Antibody mutations against a tRNA-binding domain

The target is the tRNA-binding domain of the phenylalanine--tRNA ligase beta subunit from Burkholderia pseudomallei.

Target sequence: APPTEKIVVGRVLEVVKHPDADKLNVCQVDAGTGATLQIVCGAPNVAPGIKVPVALVGAKLPPAEEGGAPFAIKLSKLRGVESQGMLCSARELKLSEDHSGLMILPEGTPVGQDIR

Starting antibody Fv, numbered sequentially along each chain: VH: EVQLVESGGGLVQPGGSLRLSCAASGFTSYGYFDNWVRQAPGKGLEWVGEILHIYLGNTTHYAESVKGRFTISRDDSKNSLYLQMNSLKTEDTAVYYCARESQLETDDGLVASGFDPWGQGTTVTVSS VL: DIVMTQTPLSLSVTPGQPASISCKSSQSFVSKDKTKYINWVLQKPGQSPQRLIYEVSKRASGVPDRFSGSGSGTDFTLKISRVEAEDVGVYYCMQLLSPITFGQGTKLEIK

Backbone model:
């Protein structure tokens, strides 16, 4: 199985256009950590209210290509805006080849639940 | 060590199309943004556009001078970056470089640390 | 778009003498985090551009300590304390916010 530690269910609370990158959004996310997370996202289907897999800071995702290193999720600044994790598609979790957008989870899925 | 090698340049007539390639070798464990930068003969550097890493959906941004005519894409399986240039104009004549925006880990997280590396460039000439 | 304006556009320097290049931005980089996006690039004759200075003042690997960068707000400066023949080329300032923009370049020559 792919390494998916620190990937949990989160709910997108707010979506605001990134001030310095037209195709990015700045999202406020409840991932059950006790504080709202700010996460920059480029996915076309991000919207308030959806539940998605959230890779927290410290998570490692499978490498995009064979022989590559796992992609480590770190606190980052994306064109001057802090991002505290990553919202995931099914492909990024190696659950399918679908990368058309975020993996949308059922409404009843508990926020903060480990996705594994 | 990452190295970038451009290819696909050549002579093309106005209104034509051309596709440039940038092959990356080596591995990186951090997020990165790839860029195209061009330099017209005897002129300075001009940013053409960027593509963000796959984990930001390969989001692209373009300079106004090329928006609607140029498209940047990435092929994960070939570790390659592409620039599709359509409706070419004589003012698009330039050496085209690919360059990778490096990320530096700080106490405040990852921040951009400039373009390193740059490729060797490939020449596009748009002329009748 | 943030316009980066360099002065001078051309500089002819006797070997061993100092050189200074100014770069002004059309918008202020007031936040500490945003100033980390100011870079200097050198293009030596016949070569691809290469990173020289990042984060306003940090030298890239292999760059001699005679190169220094400074500045804040709208005003940024690259200094070479003692110019050598290998320093010839065109120096560009740049900013990495969207859209990314370069200064016009400053051509450094030896007298």
């Amino acid at each position: 199985a792919p390494p998916t530690e620190k990937i949990v269910v989160g709910r997108v609370l707010e979506v605001v256009k990134h001030p310095d990158a037209d195709k990015l959004n700045v999202c406020q996310v409840d991932a059950g950590t006790g504080a709202t997370l700010q996460i920059v996202c480029g996915a076309p289907n991000v919207a308030p209210g959806i539940k998605v897999p959230v890779a927290l800071v410290g998570a490692k995702l499978p490498p995009a290509e064979e022989g590559g290193a796992p992609f480590a999720i770190k606190l980052s600044k994306l064109r001057g805006v802090e991002s505290q994790g990553m919202l995931c598609s099914a492909r990024e979790l190696k659950l399918s080849e679908d990368h058309s957008g975020l993996m949308i989870l059922p409404e009843g899925t508990p926020v903060g639940q480990d996705i594994r | 060590e990452v190295q970038l090698v451009e290819s696909g340049g050549g002579l093309v007539q106005p209104g034509g199309s051309l596709r440039l390639s940038c092959a990356a070798s080596g591995f990186t464990s951090y997020g990165y943004f790839d860029n195209w930068v061009r330099q017209a003969p005897g002129k300075g550097l001009e940013w053409v556009g960027e593509i963000l890493h796959i984990y930001l959906g390969n989001t692209t941004h373009y300079a106004e001078s090329v928006k609607g005519r140029f498209t940047i894409s990435r092929d994960d399986s070939k570790n390659s970056l592409y620039l599709q240039m359509n409706s070419l104009k004589t003012e698009d004549t330039a050496v085209y470089y690919c360059a990778r925006e490096s990320q530096l880990e700080t106490d405040d997280g990852l921040v951009a640390s400039g373009f390193d590396p740059w490729g060797q460039g490939t020449t596009v000439t748009v002329s009748s | 778009d943030i316009v980066m304006t360099q002065t001078p556009l051309s500089l002819s320097v006797t070997p061993g003498q100092p050189a200074s290049i100014s770069c002004k931005s059309s918008q202020s980089f007031v936040s500490k985090d945003k100033t980390k996006y100011i870079n200097w690039v050198l293009q030596k004759p016949g070569q691809s551009p290469q990173r020289l200075i990042y984060e306003v003042s940090k030298r890239a690997s292999g760059v001699p300590d005679r190169f220094s960068g400074s500045g804040s707000g709208t005003d940024f400066t690259l200094k070479i304390s003692r110019v050598e023949a290998e320093d010839v080329g065109v120096y560009y300032c740049m900013q990495l916010l969207s859209p990314i923009t370069f200064g016009q370049g400053t051509k450094l020559e030896i007298k």

All structures and binding outcomes here are computed predictions, not measurements.

The starting design has no reliable pose, so its contacts are unknown. Could E to Y at VH position 50 cost it some grip? No, the predicted grip tightens, and this mutant becomes the baseline. VH Y50 makes no lasting contact with the target, so contacts don't explain the gain.

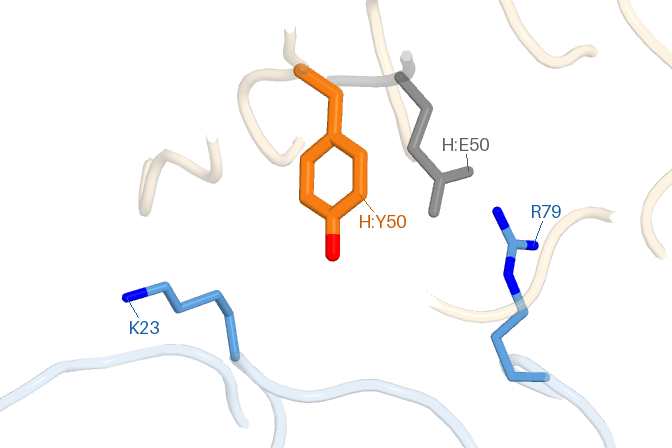
E to Y at VH position 50 near target K23 and R79, with the old side chain gray, the new one orange and target residues blue. Dashes in these pictures mark polar contacts in a single prediction; some don't hold up in repeat predictions, and the text doesn't count them.

VH Y30 rests on target F71, VH G57 grazes target G42 and A43, and VH L110 lies along target K74 to K77. Would you expect Y to S at 30, G to N at 57 and L to V at 110 to destabilise the complex? No, it is likely stabilised, and all three carry forward. The pose shifts, VH S30 and V110 make no steady contact, and VH N57 hydrogen-bonds to the backbone of target G42, A43 and L87. An amide suits exposed backbone, though its contribution isn't isolated here.

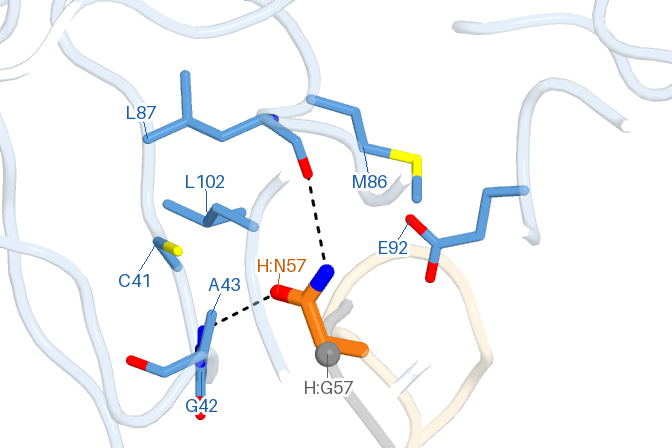
G to N at VH position 57, with target G42, A43 and L87.

VH D107 brushes target L75, VH D108 forms a salt bridge with target K74, and VL S98 touches target D22. With D to L at 107, D to W at 108 and S to F at 98, does the binder become less sticky? Yes, it is predicted to, so the baseline stands. VH L107 meets target L75 and VL F98 meets target K23, but VH W108 finds no partner. The new packing may not repay the lost salt bridge.

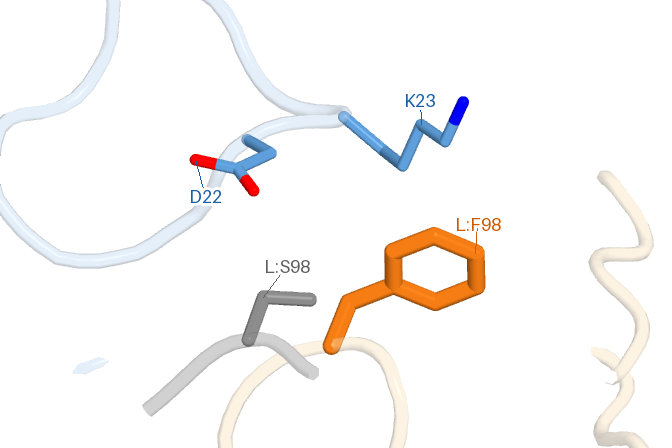
S to F at VL position 98, with target D22 and K23.

VH Y55 sits against target F71 and I73, VH E105 pairs with target K77's backbone, and VL Y37 hydrogen-bonds to target D20 and R79. What's the likely effect of Y to D at 55, E to W at 105 and Y to H at 37? Likely a large loss in binding. No reliable pose remains, perhaps because several attachment points change at once.

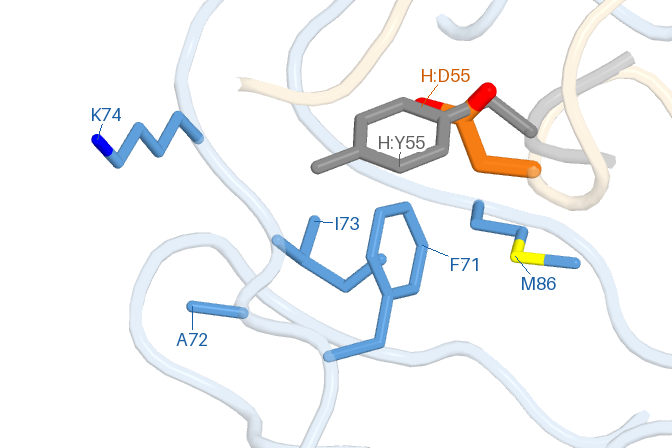
Y to D at VH position 55, with target F71, A72 and I73.

VH L104 leans on target S76. Does L to T at position 104 help or hurt? It hurts predicted binding. The contact disappears and the pose shifts, breaking VH N57's bond to target L87. The larger leucine may help hold the loops in place.

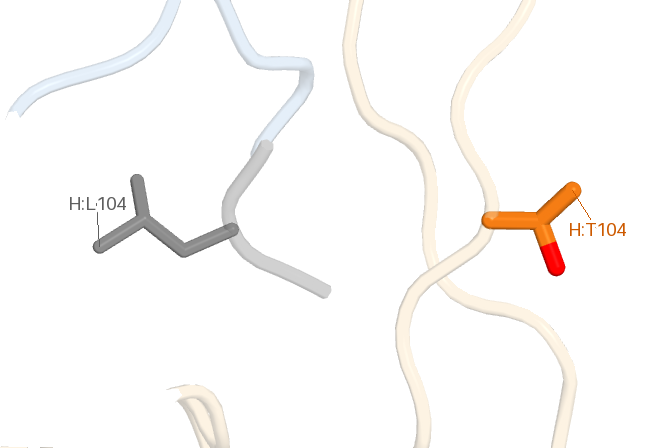
L to T at VH position 104, with the old binder laid onto the new pose.

Besides touching target F71 and I73, VH Y55 hydrogen-bonds to target A72's backbone. Could Y to A at position 55 loosen the grip? No, the modelled grip stays about as before, and the baseline is unchanged. Alanine still reaches target F71, suggesting the ring is dispensable.

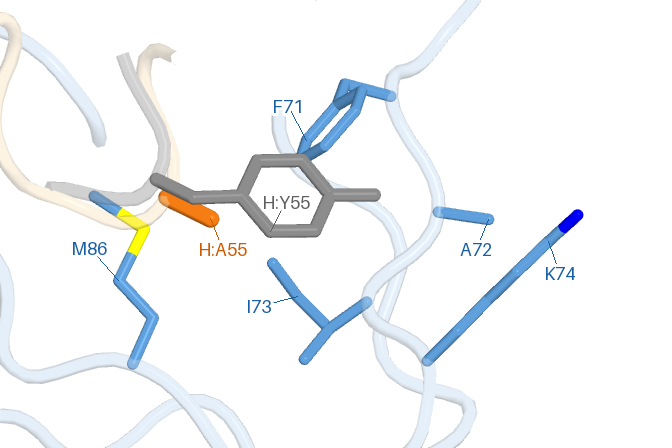
Y to A at VH position 55, with target F71, I73 and M86.

VH Y55 still has those contacts, VH N58 skims target R91, and VH V111 and A112 have no steady partners. Would you expect Y to A at 55, N to Y at 58, V to T at 111 and A to S at 112 to destabilise the complex? No, it is likely stabilised, giving a new baseline. In a shifted pose, VH A55 nestles against target F71 and M86, VH I54 reaches target L61, and VH S112 hydrogen-bonds to target R79. VH Y58 and T111 make only glancing contact. A better hydrophobic fit is plausible, but no single mutation can take the credit.

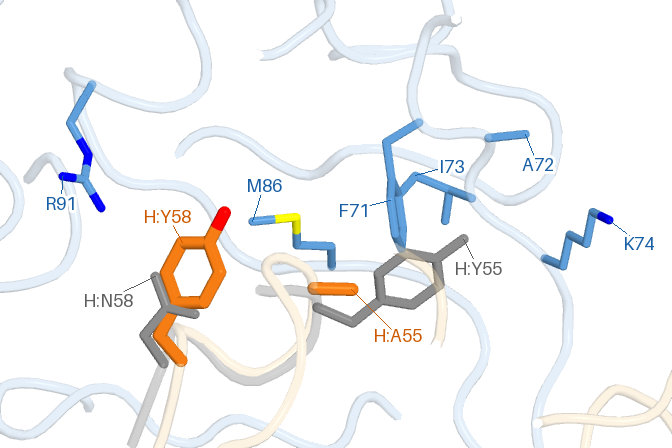
Y to A at VH position 55 and N to Y at 58, with target F71, M86 and R91.

VL S98 now touches target A21 and shares a backbone hydrogen bond with target D20. With S to I at position 98, does the binder become less sticky? Probably, though the prediction is uncertain, and serine stays. Isoleucine only grazes target D20 and R79, and the backbone bond is gone, but that may matter little.

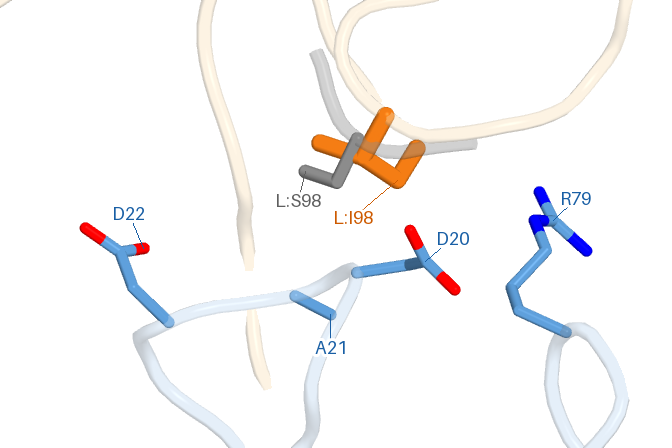
S to I at VL position 98, with target D20, A21 and R79.

VH F33 brushes target L78 and R79, VH H53 and A55 touch target F71, and VH N57 holds the target's backbone. What's the likely effect of F to N at 33, H to D at 53, A to M at 55 and N to S at 57? Likely a loss in binding. VH M55 adds contact with target I73, but VH D53 lets go, and VH S57 bonds only to target A43. Serine may be too short to replace asparagine, though the other mutations could contribute.

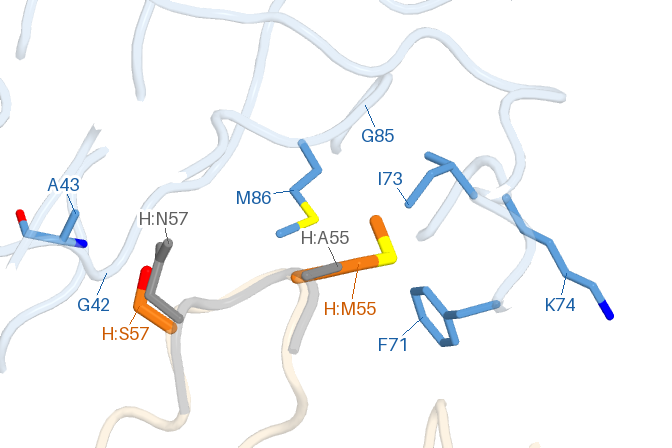
A to M at VH position 55 and N to S at 57, with target G42, A43, F71 and I73.

VL Y37 hydrogen-bonds to the backbone of target K77, R79 and G80. Does Y to Q at position 37 help or hurt? It helps slightly in the prediction, and joins the baseline. Glutamine gives up those bonds but lies against target R79, as VL L96 now does, while VL D33 reaches target K77. A slimmer side chain may let its neighbours settle closer.

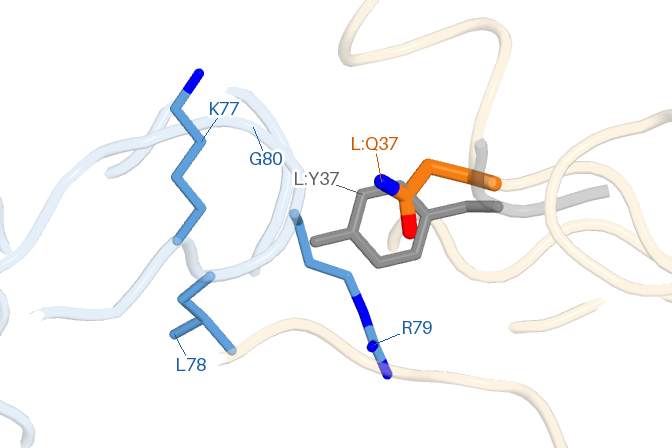
Y to Q at VL position 37, with target K77, R79 and G80.

VH I54 sits among target L61, F71 and E92, VH G109 skims target L75 and S76, and VL L96 holds target R79. Could I to E at 54, G to W at 109 and L to G at 96 cost the binder some grip? Yes, the predicted grip loosens greatly, leaving no dependable pose. Putting a charge between hydrophobic residues and an acid is one plausible cause.

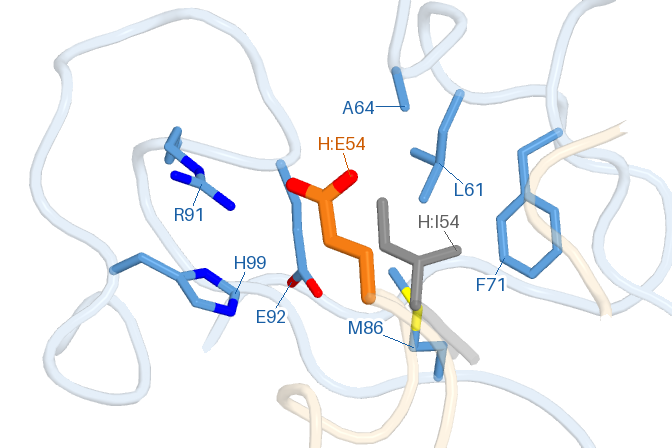
I to E at VH position 54, with target L61, F71 and E92.

VH A55 touches target F71 and M86, VH N57 bonds to target G42, A43 and L87, and VL V30 and T35 have no steady partners. Would you expect A to M at 55, N to S at 57, V to L at 30 and T to K at 35 to destabilise the complex? Yes, it is likely destabilised by a large margin. VH M55 extends to target E92, VH S57 misses target L87, and both VL positions stay uninvolved. VH H53 and I54 lose contacts too, so methionine may crowd them.

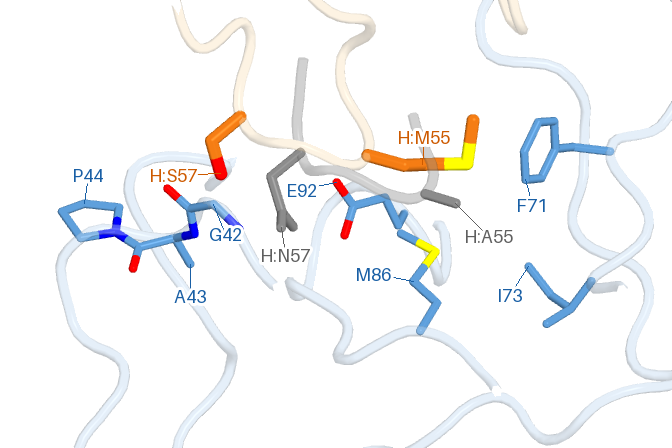
N to S at VH position 57 and A to M at 55, with target G42, A43, M86 and E92.

VH F33 rests on target L78, VH Y50 and S112 brush target R79, and VH N57 has its backbone bonds. With F to M at 33, Y to S at 50, N to Y at 57 and S to F at 112, does the binder become less sticky? Yes, in the model. VH F112 takes over target L78, and VH Y57 spreads as far as target L102, bonding to target L87 and S89 but no longer to G42 or A43. Broader contact apparently need not mean a better fit.

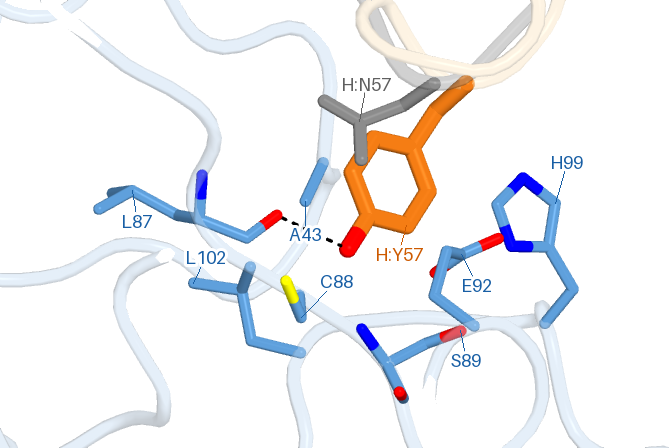
N to Y at VH position 57, with target A43, L87, S89 and L102.

VH L52 touches target L24, VH N57 holds the target's backbone, VH E101 forms a salt bridge with target R79, and VL L97 meets target D20. What's the likely effect of L to W at 52, N to M at 57, E to Q at 101 and L to R at 97? Likely a severe loss in binding, with no trustworthy pose. Removing both the amide's hydrogen bonds and the salt bridge may contribute.

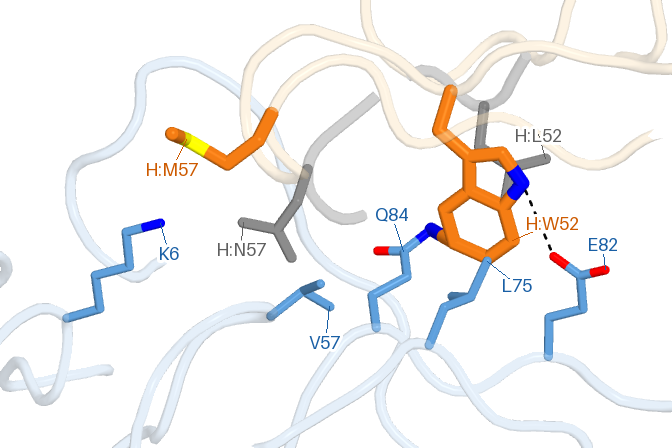
N to M at VH position 57 and L to W at 52, with the old binder laid onto the new pose near target K6, V57, L75, E82 and Q84.

VH G31 grazes target F71, VH V110 pairs with the backbone of target L75 and K77, and VL L96 and L97 touch target R79 and D20 respectively. Does combining G to S at 31, V to T at 110, L to E at 96 and L to W at 97 help or hurt? It hurts predicted binding badly. VH S31 and VL W97 gain contact, but VH T110 and VL E96 retain only backbone bonding. Their lost packing may outweigh the gains.

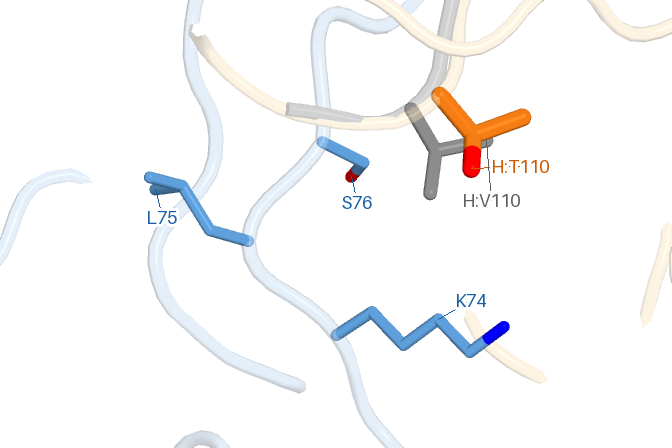
V to T at VH position 110, with target K74, L75 and S76.

VL Q37 lies against target R79. Could Q to W at position 37 weaken the grip? Yes, the computed grip loosens sharply. Tryptophan still meets target R79, but VL D33 and L96 lose the packing they gained with glutamine. This again suggests that bulk here holds the neighbours away.

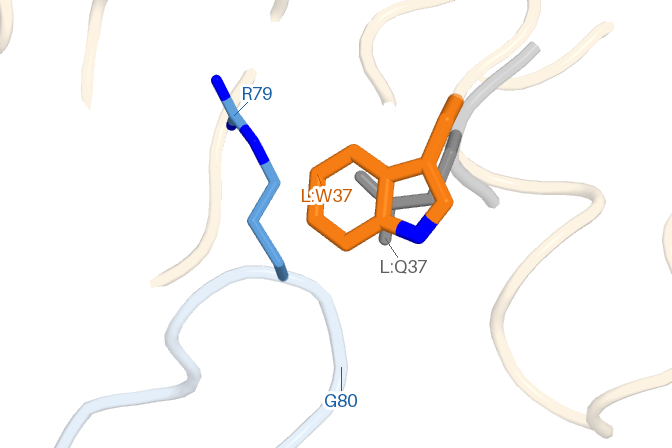
Q to W at VL position 37, with target R79 and G80.

VL S98 still contacts target D20 and A21. Would you expect S to I at position 98 to destabilise the complex now that the baseline has VL Q37? No, stability likely stays about the same, and serine is retained. The backbone bond to target D20 is lost again, so it seems not to be essential.

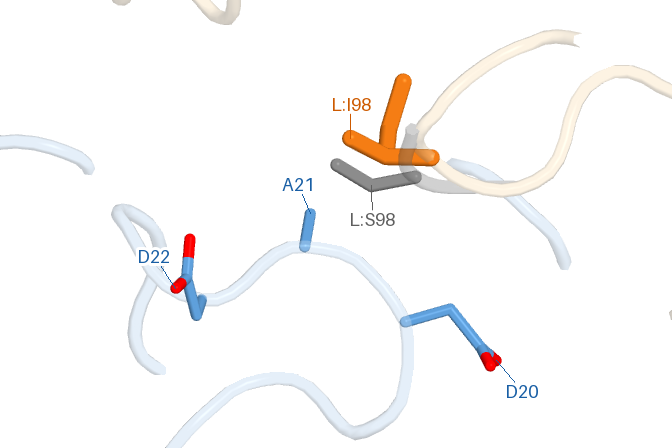
S to I at VL position 98, with target D20, A21 and D22.

VH Y58 only skims target R91. With Y to D at position 58, does the binder become less sticky? Yes, it is predicted to be far less sticky. Aspartate forms no salt bridge with that arginine, the pose shifts, and VH H53 and I54 leave target F71. Tyrosine's faint contact doesn't explain so large an effect, which may arise through the loop's placement.

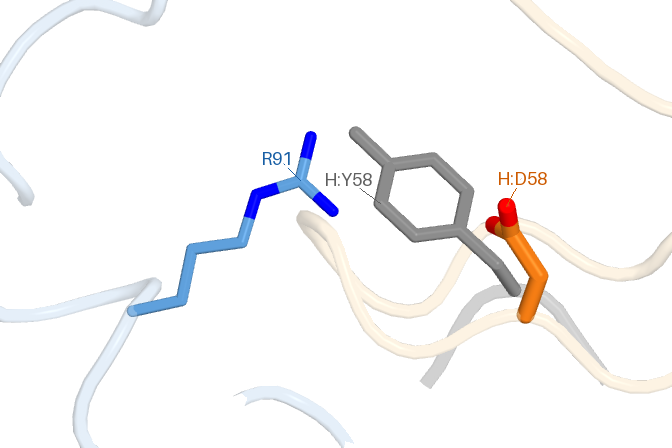
Y to D at VH position 58, with target R91.

VH F33 touches target L78, VH V110 rests on target K74 and S76, and VH S112 and VL I100 brush target R79. What's the likely effect of F to N at 33, V to F at 110, S to Q at 112 and I to Y at 100? Likely a large loss in binding. VH Q112 and VL Y100 hydrogen-bond to target R79, but VH N33 loses target L78 and VH F110 loses target S76. The extra bonds may not make up for disturbed packing.

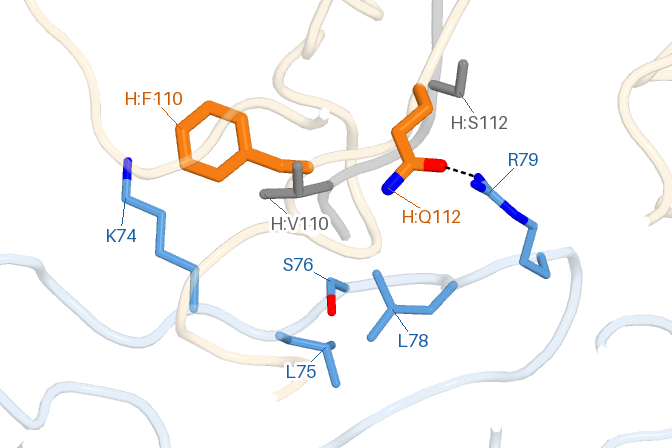
V to F at VH position 110 and S to Q at 112, with target K74, S76 and R79.

The best design is the baseline that gained VL Q37, and it is predicted to bind far better than the start. It also carries VH S30, Y50, A55, N57, Y58, V110, T111 and S112.

Its sequence: VH: EVQLVESGGGLVQPGGSLRLSCAASGFTSSGYFDNWVRQAPGKGLEWVGYILHIALNYTTHYAESVKGRFTISRDDSKNSLYLQMNSLKTEDTAVYYCARESQLETDDGVTSSGFDPWGQGTTVTVSS VL: DIVMTQTPLSLSVTPGQPASISCKSSQSFVSKDKTKQINWVLQKPGQSPQRLIYEVSKRASGVPDRFSGSGSGTDFTLKISRVEAEDVGVYYCMQLLSPITFGQGTKLEIK

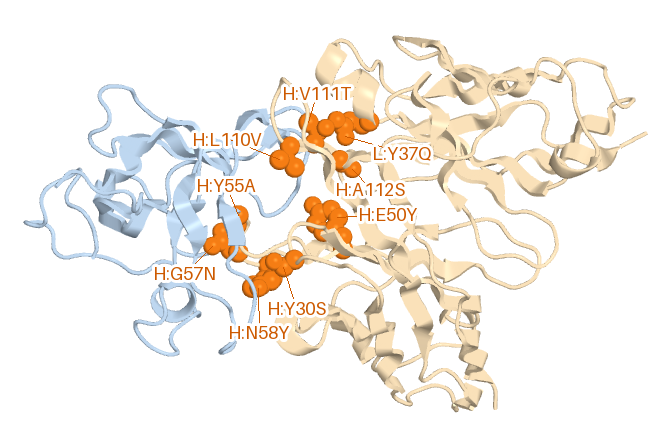
The final complex, with the target pale blue, the binder pale orange and side chains that differ from the start as orange spheres.

The predictions favor a largely hydrophobic stretch from VH L52 to L56 against target L24, V40, L61, F71, L78 and M86, with isoleucine at VH 54 and alanine sufficient at VH 55. Beside it, they favor asparagine at VH 57 to bond with the backbone of target G42, A43 and L87, and tyrosine over aspartate at VH 58.

Along target K74 to R79, they favor valine at VH 110 for packing and backbone pairing, phenylalanine at VH 33, leucine at VL 96 and a slim glutamine at VL 37. Complementary charges complete the modelled interface: VH E101 with target R79, VH E105 with target K74, VL D33 with target K77, and VL K34 with target D20.

Single mutations argue most clearly against tryptophan at VL 37, aspartate at VH 58 and threonine at VH 104. With less certainty about the cause, combined mutations argue against acids at VH 53 to 55, replacing VH N57, and trading existing packing for extra bulk or hydrogen bonds.